Student: The target is a hemerythrin HHE cation binding domain-containing protein from Micromonospora: MVTSPIQQPTTVLGRALAASGEPRWRERLIVHLGPVRQGFTEHVRITEGPAGRYADLLRTAPRLHRGVRLLVDEHAAIVAALAALQHAVGSSAVSAEEVREQAGNLLRALDRHRRRGADLLWEAYQADLGGGD

The starting antibody Fv, with heavy (HC) and light (LC) chains each numbered sequentially, is: VH: EVQLVESGGGLVQPGGSLRLSCAASGFTLRFEEINWVRQAPGKGLEWVSWIIQIGSITYYADSVKGRFTISRDNAKNSLSLQMNSLRDEDTAVYYCARDPDEDNPFSIDVWGQGTTVTVSS VL: DIQMTQSPSSVSASVGDRVTITCRASQGVSNDLAWYQQKPGKAPKFLIYAASSLESGVPSRFSGSGSGTDFTLTISSLQPEDFATYYCLQYFRDGMTFGGGTKVEIK

In silico complex, binder last:
Amino acid sequence: MVTSPIQQPTTVLGRALAASGEPRWRERLIVHLGPVRQGFTEHVRITEGPAGRYADLLRTAPRLHRGVRLLVDEHAAIVAALAALQHAVGSSAVSAEEVREQAGNLLRALDRHRRRGADLLWEAYQADLGGGD
Amino acid sequence: EVQLVESGGGLVQPGGSLRLSCAASGFTLRFEEINWVRQAPGKGLEWVSWIIQIGSITYYADSVKGRFTISRDNAKNSLSLQMNSLRDEDTAVYYCARDPDEDNPFSIDVWGQGTTVTVSS
Amino acid sequence: DIQMTQSPSSVSASVGDRVTITCRASQGVSNDLAWYQQKPGKAPKFLIYAASSLESGVPSRFSGSGSGTDFTLTISSLQPEDFATYYCLQYFRDGMTFGGGTKVEIK
């Protein structure tokens, strides 16, 4: 199983969010947002970039173009949500409750995106990879 | 009124280049996936190329891969097909065509009138 | 690449006839097959997707069937406006491929 560039950063962000009652919680959340943003930027490049995985997928399985379009739309929405959360965490005018809600919504969107992407790849390529390493 | 209008066709020698354009009116290209389909004289239809609504993903038929480049400029509501290293077998009417159905792929419902490309020495 | 073979290449028929057109794929394409109609000098018109599902506004005399490698378009009672060339399109794998077309002509 190839580790995605957002999986570990997303897990770390989730743990930071769960610790929202601790001192300097918002500062710690900002530190963990950077890797998520960097990982998602890399994910978009790997999938949508020139000769990326979505072009290969559509060459192999043109029947799935609608699913790819939906994933690309989610990319734009998640990029916007990451930017919005980063501004909210850094703004003293935004309450801790609103920051928690935005972070929770973002984490759910990232998980849903990961699942939909994995489902599409399995549909296109069959996922019998043999042997676990 | 929903329309696609192709332009830029013409006569060109083998090895030459042409740039086709497709202008949309009555709808916004930003929300649409667009195809190029061609038809040689007296022959059937051949799918050529496809581009996703934001222009980041493109796909080409093997017969044109490496020679043709599809692109879109959503701010100008237009689409282009750059054709290089043209061959006699590229002679055809070229259509740009919209696939608007979110649930039914390749339900291409809006076609332009076509623009003719003739590759002749 | 997947090859799509249509037969017959042409058929002569009269108004009211039942017309059957076949399309055969060189490899299985599941039910990811569409049908298009084209009249001379005009752009194609979409008829059927997913082998058998009619596009909105397409007359019910058109029907599609098949899966895998063998597909059929049937016109149950040919009308004057149905004289045209018909194309299948596979969109299952390895790009998209039209068939060579079947011309339906007046007898």

All structures and binding effects here are model predictions, not experimental findings.

What does HC Q53F do in round 1?

Tutor: It is computed to be unfavorable. This CDR-H2 position trades a polar amide for an aromatic ring, but neither version can be placed reliably on the target, so contacts cannot explain the result. The starting design remains the baseline.

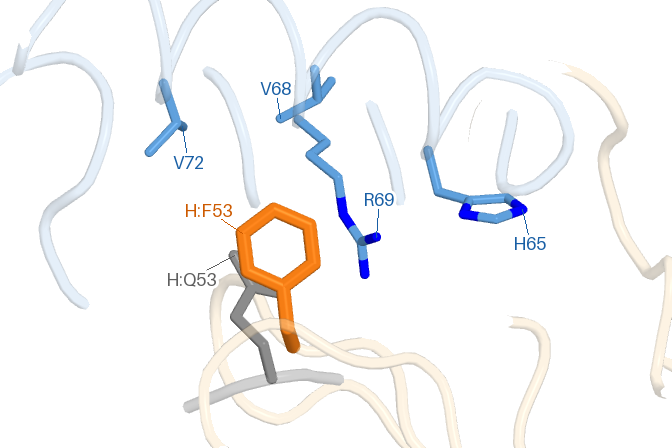
HC Q53F near target H65, V68, R69 and V72, with the old binder laid onto the new pose (old side chain gray, new orange, target residues blue). Only one of the repeated predictions is pictured each time, with dashes for its possible hydrogen bonds; the text counts only contacts that most of the models share.

Student: Round 2 is LC F92S. What happens?

Tutor: Predicted binding is essentially unchanged. A small hydroxyl replaces a ring in CDR-L3, and the binding geometry is uncertain with either. The baseline keeps phenylalanine.

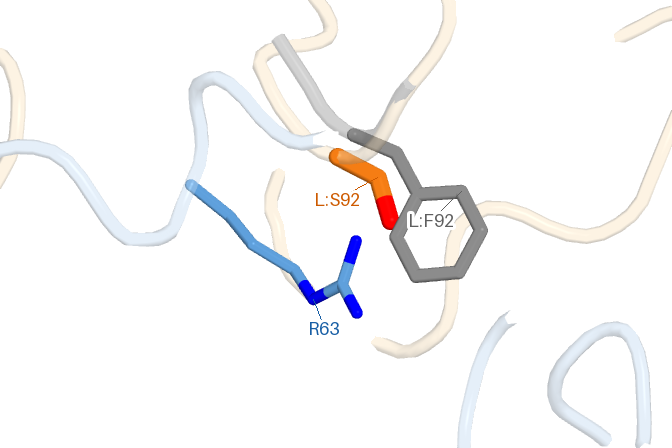
LC F92S beside target R63.

Student: And its neighbor, LC Y91K, in round 3?

Tutor: The modelled interaction gets weaker, so tyrosine stays. Lysine puts a flexible, positive side chain in place of a CDR-L3 aromatic, but without a dependable pose, no particular contact can be blamed.

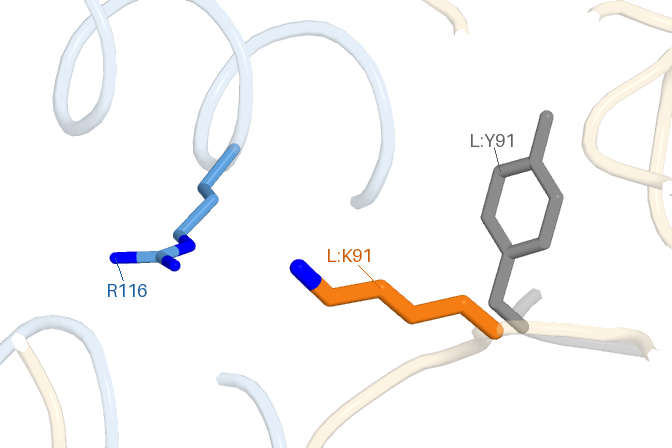
LC Y91K and target R116, with the old binder superimposed on the new pose.

Student: How does HC I52V fare in round 4?

Tutor: Predicted binding is reduced, and the mutation is dropped. Valine keeps this CDR-H2 side chain branched and hydrophobic while removing a carbon. The docking is still unresolved, which leaves the cause open.

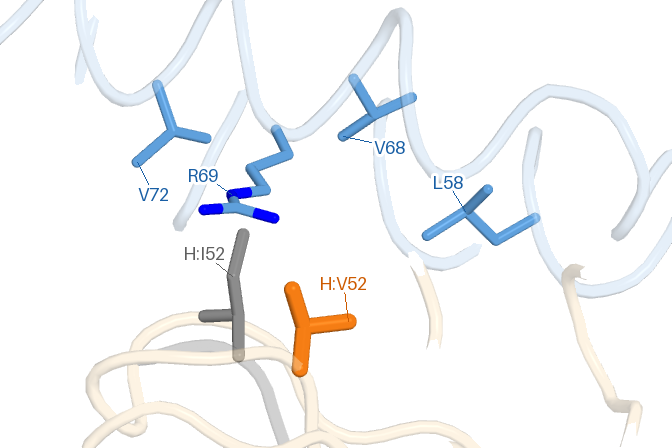
HC I52V with target L58, V68, R69 and V72.

Student: What about HC Q53N in round 5?

Tutor: The modelled interaction gets much stronger. The Fv now takes a well-defined pose, with HC N53 resting against target R69. Asparagine has glutamine's amide on a shorter stem. Since phenylalanine is unfavorable here, a compact polar residue probably fits best beside that arginine. This becomes the baseline.

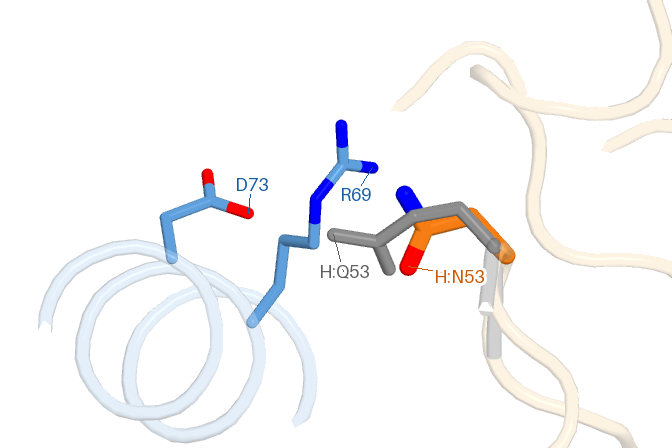
HC Q53N near target R69 and D73.

Student: Round 6 brings LC R93S. What is the effect?

Tutor: It is computed to be strongly unfavorable. In the baseline, this CDR-L3 arginine forms a salt bridge with target D128; with serine, the Fv has no reliable placement. Serine lacks both the charge and the reach, which suggests that the pairing helps anchor this baseline. Arginine stays.

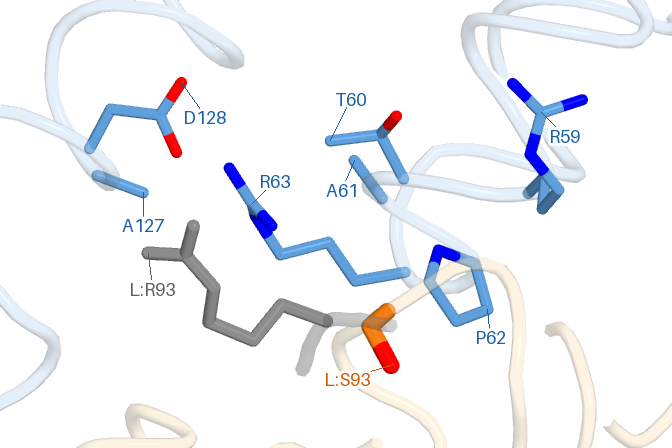
LC R93S laid onto the earlier pose, with target R59 through R63, A127 and D128.

Student: What does LC F92S do on this baseline, in round 7?

Tutor: Predicted binding is about the same. Phenylalanine lies against target R63, A127, G131 and G132, and its backbone hydrogen bonds to R63. Serine keeps only that bond, and LC V29 and S30 also lose their backbone hydrogen bonds to target G132. Those lost contacts apparently count for little. The baseline stands.

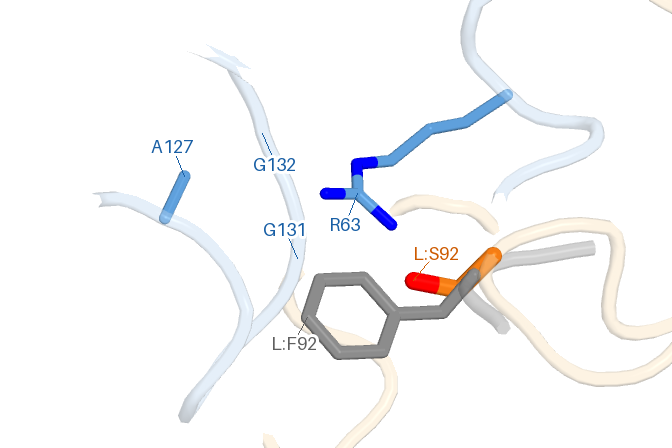
LC F92S among target R63, A127, G131 and G132.

Student: And HC D101Y in round 8?

Tutor: Predicted binding is improved. The CDR-H3 aspartate only grazes target R66 and R69, whereas tyrosine packs against both. An aromatic ring offers arginines a broad surface, which may serve better here than a charge that hardly reaches them. HC N53 also gains a hydrogen bond to target R69, and LC R93 to the backbone of target A127. The baseline is now HC Q53N+D101Y.

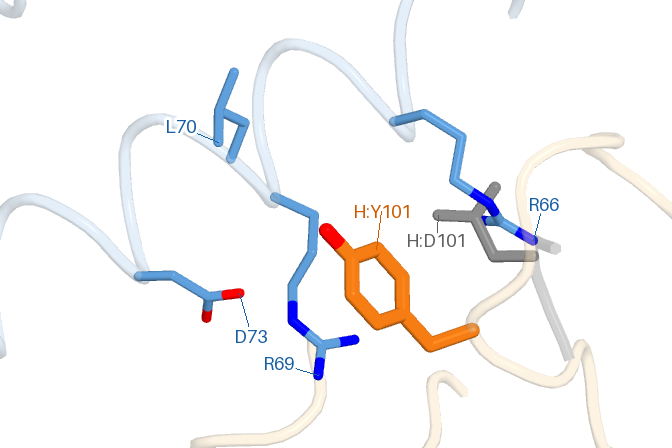
HC D101Y with target R66, R69, L70 and D73.

Student: Round 9 changes that position with HC Y101L. How does it compare?

Tutor: The modelled interaction gets weaker. Leucine still touches target R69 but gives up R66. Elsewhere, the backbones of HC Y60 and LC D94 gain hydrogen bonds to target R59, LC R93 gains a salt bridge with target D128, and HC K65 no longer holds its like charge near R59. These apparent gains do not compensate, so spanning both arginines seems to matter. Tyrosine is retained.

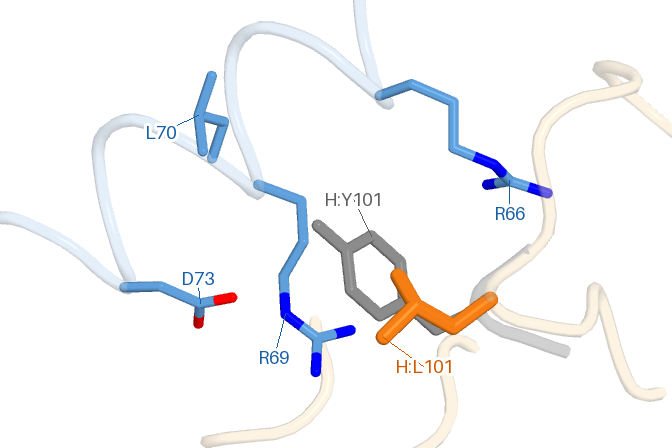
HC Y101L with target R66, R69, L70 and D73.

Student: What comes of HC D99E in round 10?

Tutor: It is computed to be favorable. This CDR-H3 aspartate forms a salt bridge with target R66; glutamate, a carbon longer, instead hydrogen bonds to target H65 and packs against it. HC F106 gains contact with target R63, and LC M96 with H65, although HC E33 also loses its salt bridge to R66. A closer fit around the histidine plausibly outweighs the lost charge pairs. The baseline becomes HC Q53N+D99E+D101Y.

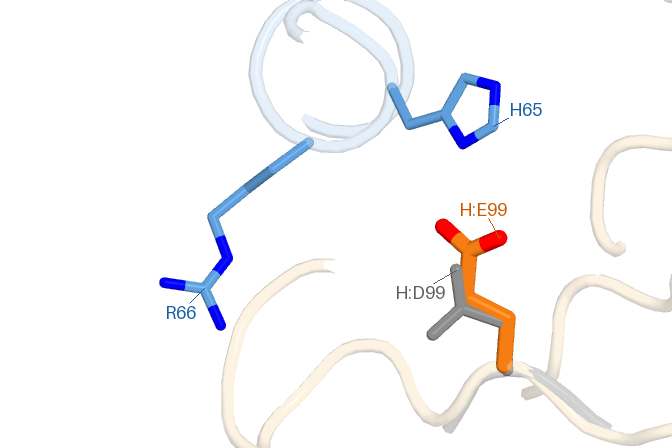
HC D99E beside target H65 and R66.

Student: What does LC S30N do in round 11?

Tutor: It leaves predicted binding roughly unchanged. The CDR-L1 serine sits against target G132, with a hydrogen bond between their backbones. Asparagine makes no lasting contact, and LC F92 loses touch with G132 too. As in round 7, this target loop looks forgiving. The mutation is not carried forward.

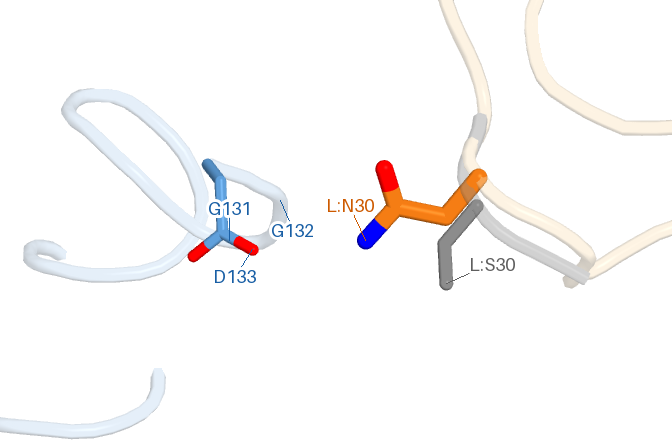
LC S30N near target G131, G132 and D133.

Student: How about HC Y59R in round 12?

Tutor: Predicted binding is sharply reduced. The CDR-H2 tyrosine packs against target L58, R59 and H65 and hydrogen bonds to H65, while arginine keeps only the L58 contact. The pose shifts, HC W50 loses its hydrogen bond and packing with target H65, and HC I57 leaves target E48. The ring probably supports this whole patch, and a positive charge near target R59 may add to the cost. The baseline keeps tyrosine.

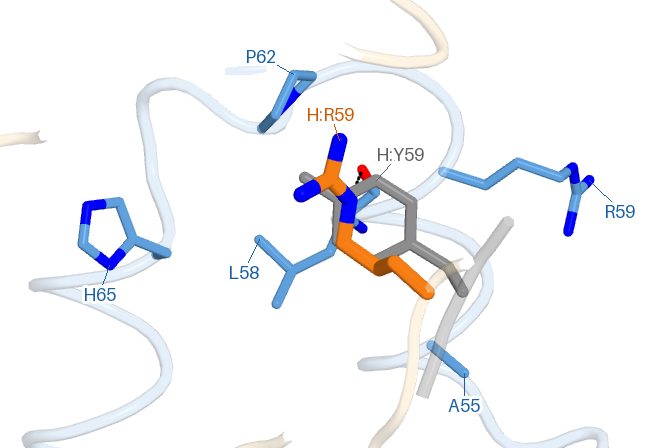
HC Y59R among target A55, L58, R59, P62 and H65.

Student: Round 13 is LC F92I. What follows?

Tutor: The modelled interaction gets much weaker. Phenylalanine has its backbone bond to target R63 and contacts R63, A127 and G132; with isoleucine, no trustworthy pose emerges. Serine is tolerated on earlier baselines, so losing the ring is unlikely to be the whole cause. Isoleucine branches next to the backbone and may distort CDR-L3 or crowd its neighbors. It is not kept.

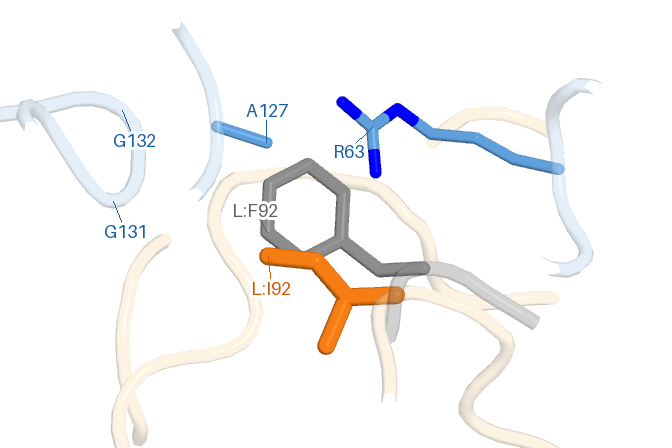
LC F92I with target R63, A127, G131 and G132.

Student: And LC G28N in round 14?

Tutor: There is no clear change in predicted binding. The CDR-L1 glycine brushes target G132 and D133, and asparagine touches G131 and G132 just as lightly. Backbone hydrogen bonds from HC D103 to target R66 and from LC S30 to target G132 disappear without evident cost. The baseline stays as it is.

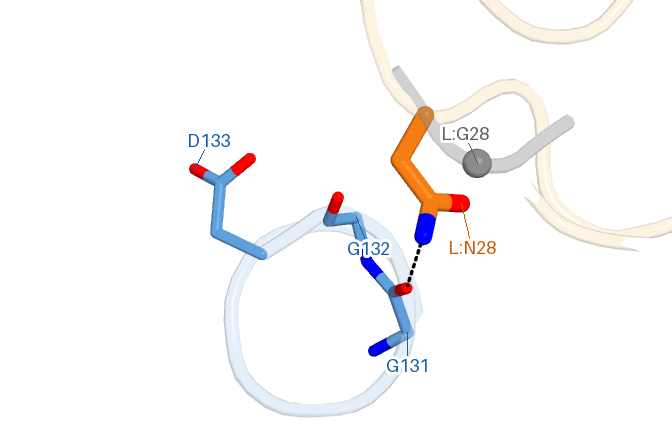
LC G28N near target G131, G132 and D133.

Student: What happens with LC G95F in round 15?

Tutor: That mutation is computed to be highly unfavorable. The CDR-L3 glycine shares a backbone hydrogen bond with target R59, and with phenylalanine the pose becomes uncertain. Such a close approach may leave no room for a ring, or the loop may need a shape that glycine adopts easily. Glycine remains.

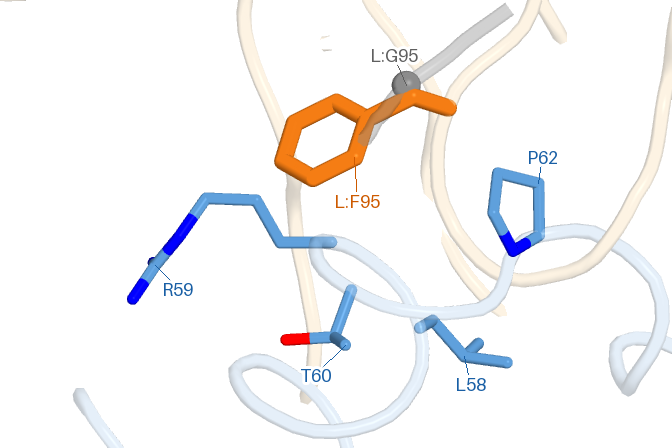
LC G95F laid onto the earlier pose, with target L58, R59, T60 and P62.

Student: Round 16 puts LC F92S into the current baseline. How does it do?

Tutor: Predicted binding is again effectively unchanged. Serine preserves the backbone bond to target R63 and loses the ring's packing with R63, A127 and G132. HC P105 gains contact with target H65, while HC Y101 loses target R66, a caution against explaining round 9 by that contact alone. The baseline keeps phenylalanine.

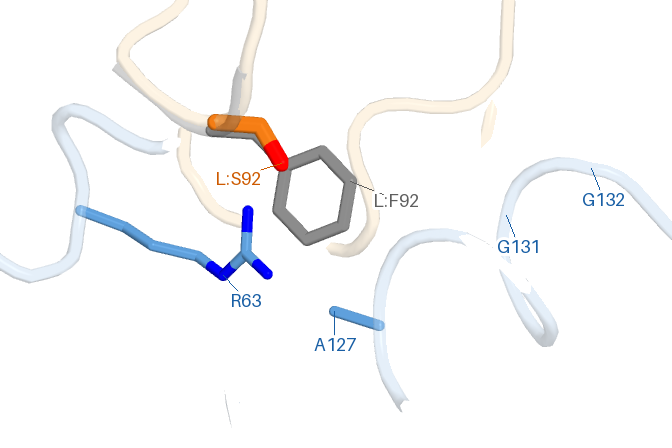
LC F92S beside target R63, A127, G131 and G132.

Student: Which design comes out best overall?

Tutor: HC Q53N+D99E+D101Y, with predicted binding greatly improved over the start: VH: EVQLVESGGGLVQPGGSLRLSCAASGFTLRFEEINWVRQAPGKGLEWVSWIINIGSITYYADSVKGRFTISRDNAKNSLSLQMNSLRDEDTAVYYCAREPYEDNPFSIDVWGQGTTVTVSS VL: DIQMTQSPSSVSASVGDRVTITCRASQGVSNDLAWYQQKPGKAPKFLIYAASSLESGVPSRFSGSGSGTDFTLTISSLQPEDFATYYCLQYFRDGMTFGGGTKVEIK

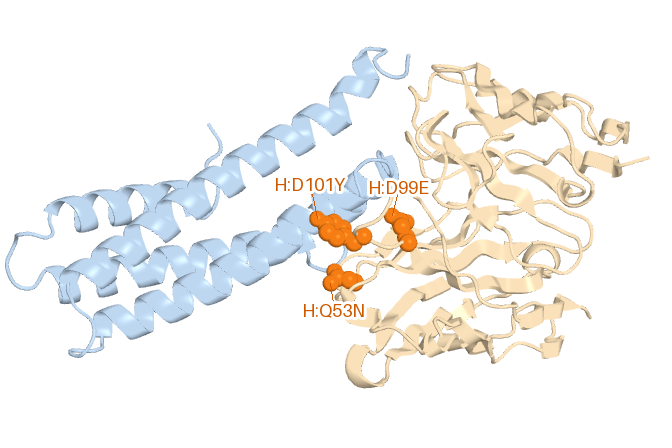
The final complex, with the target pale blue, the binder pale orange and side chains that differ from the start as orange spheres.

Student: So what does this target want from a binder?

Tutor: The predictions favor a close heavy chain fit around the helix bearing target H65, R66 and R69. That means a compact amide at HC 53 for R69, a tyrosine at HC 101 across R66 and R69, and a glutamate at HC 99 long enough to engage H65. The aromatics HC W50 and Y59 both pack against target L58 and hydrogen bond to H65. HC I52 supplies hydrophobic bulk against target R69 and V72, and HC E33 forms a salt bridge with R69, though the roles of W50 and E33 rest on contacts alone.

On the light chain, they favor preserving the CDR-L3 backbone, which bonds to target R59, T60 and R63. Keep LC G95 and Y91, with phenylalanine or serine at LC 92. LC R93 is also worth keeping, although its salt bridge is not among the final contacts. The CDR-L1 edge near target G132 tolerates the mutations tried but gains nothing from them.

The predictions argue against isoleucine at LC 92, bulk at LC 95, serine at LC 93 and arginine at HC 59. Although the site is rich in arginine, they appear to favor side chain length and shape over simply pairing charges.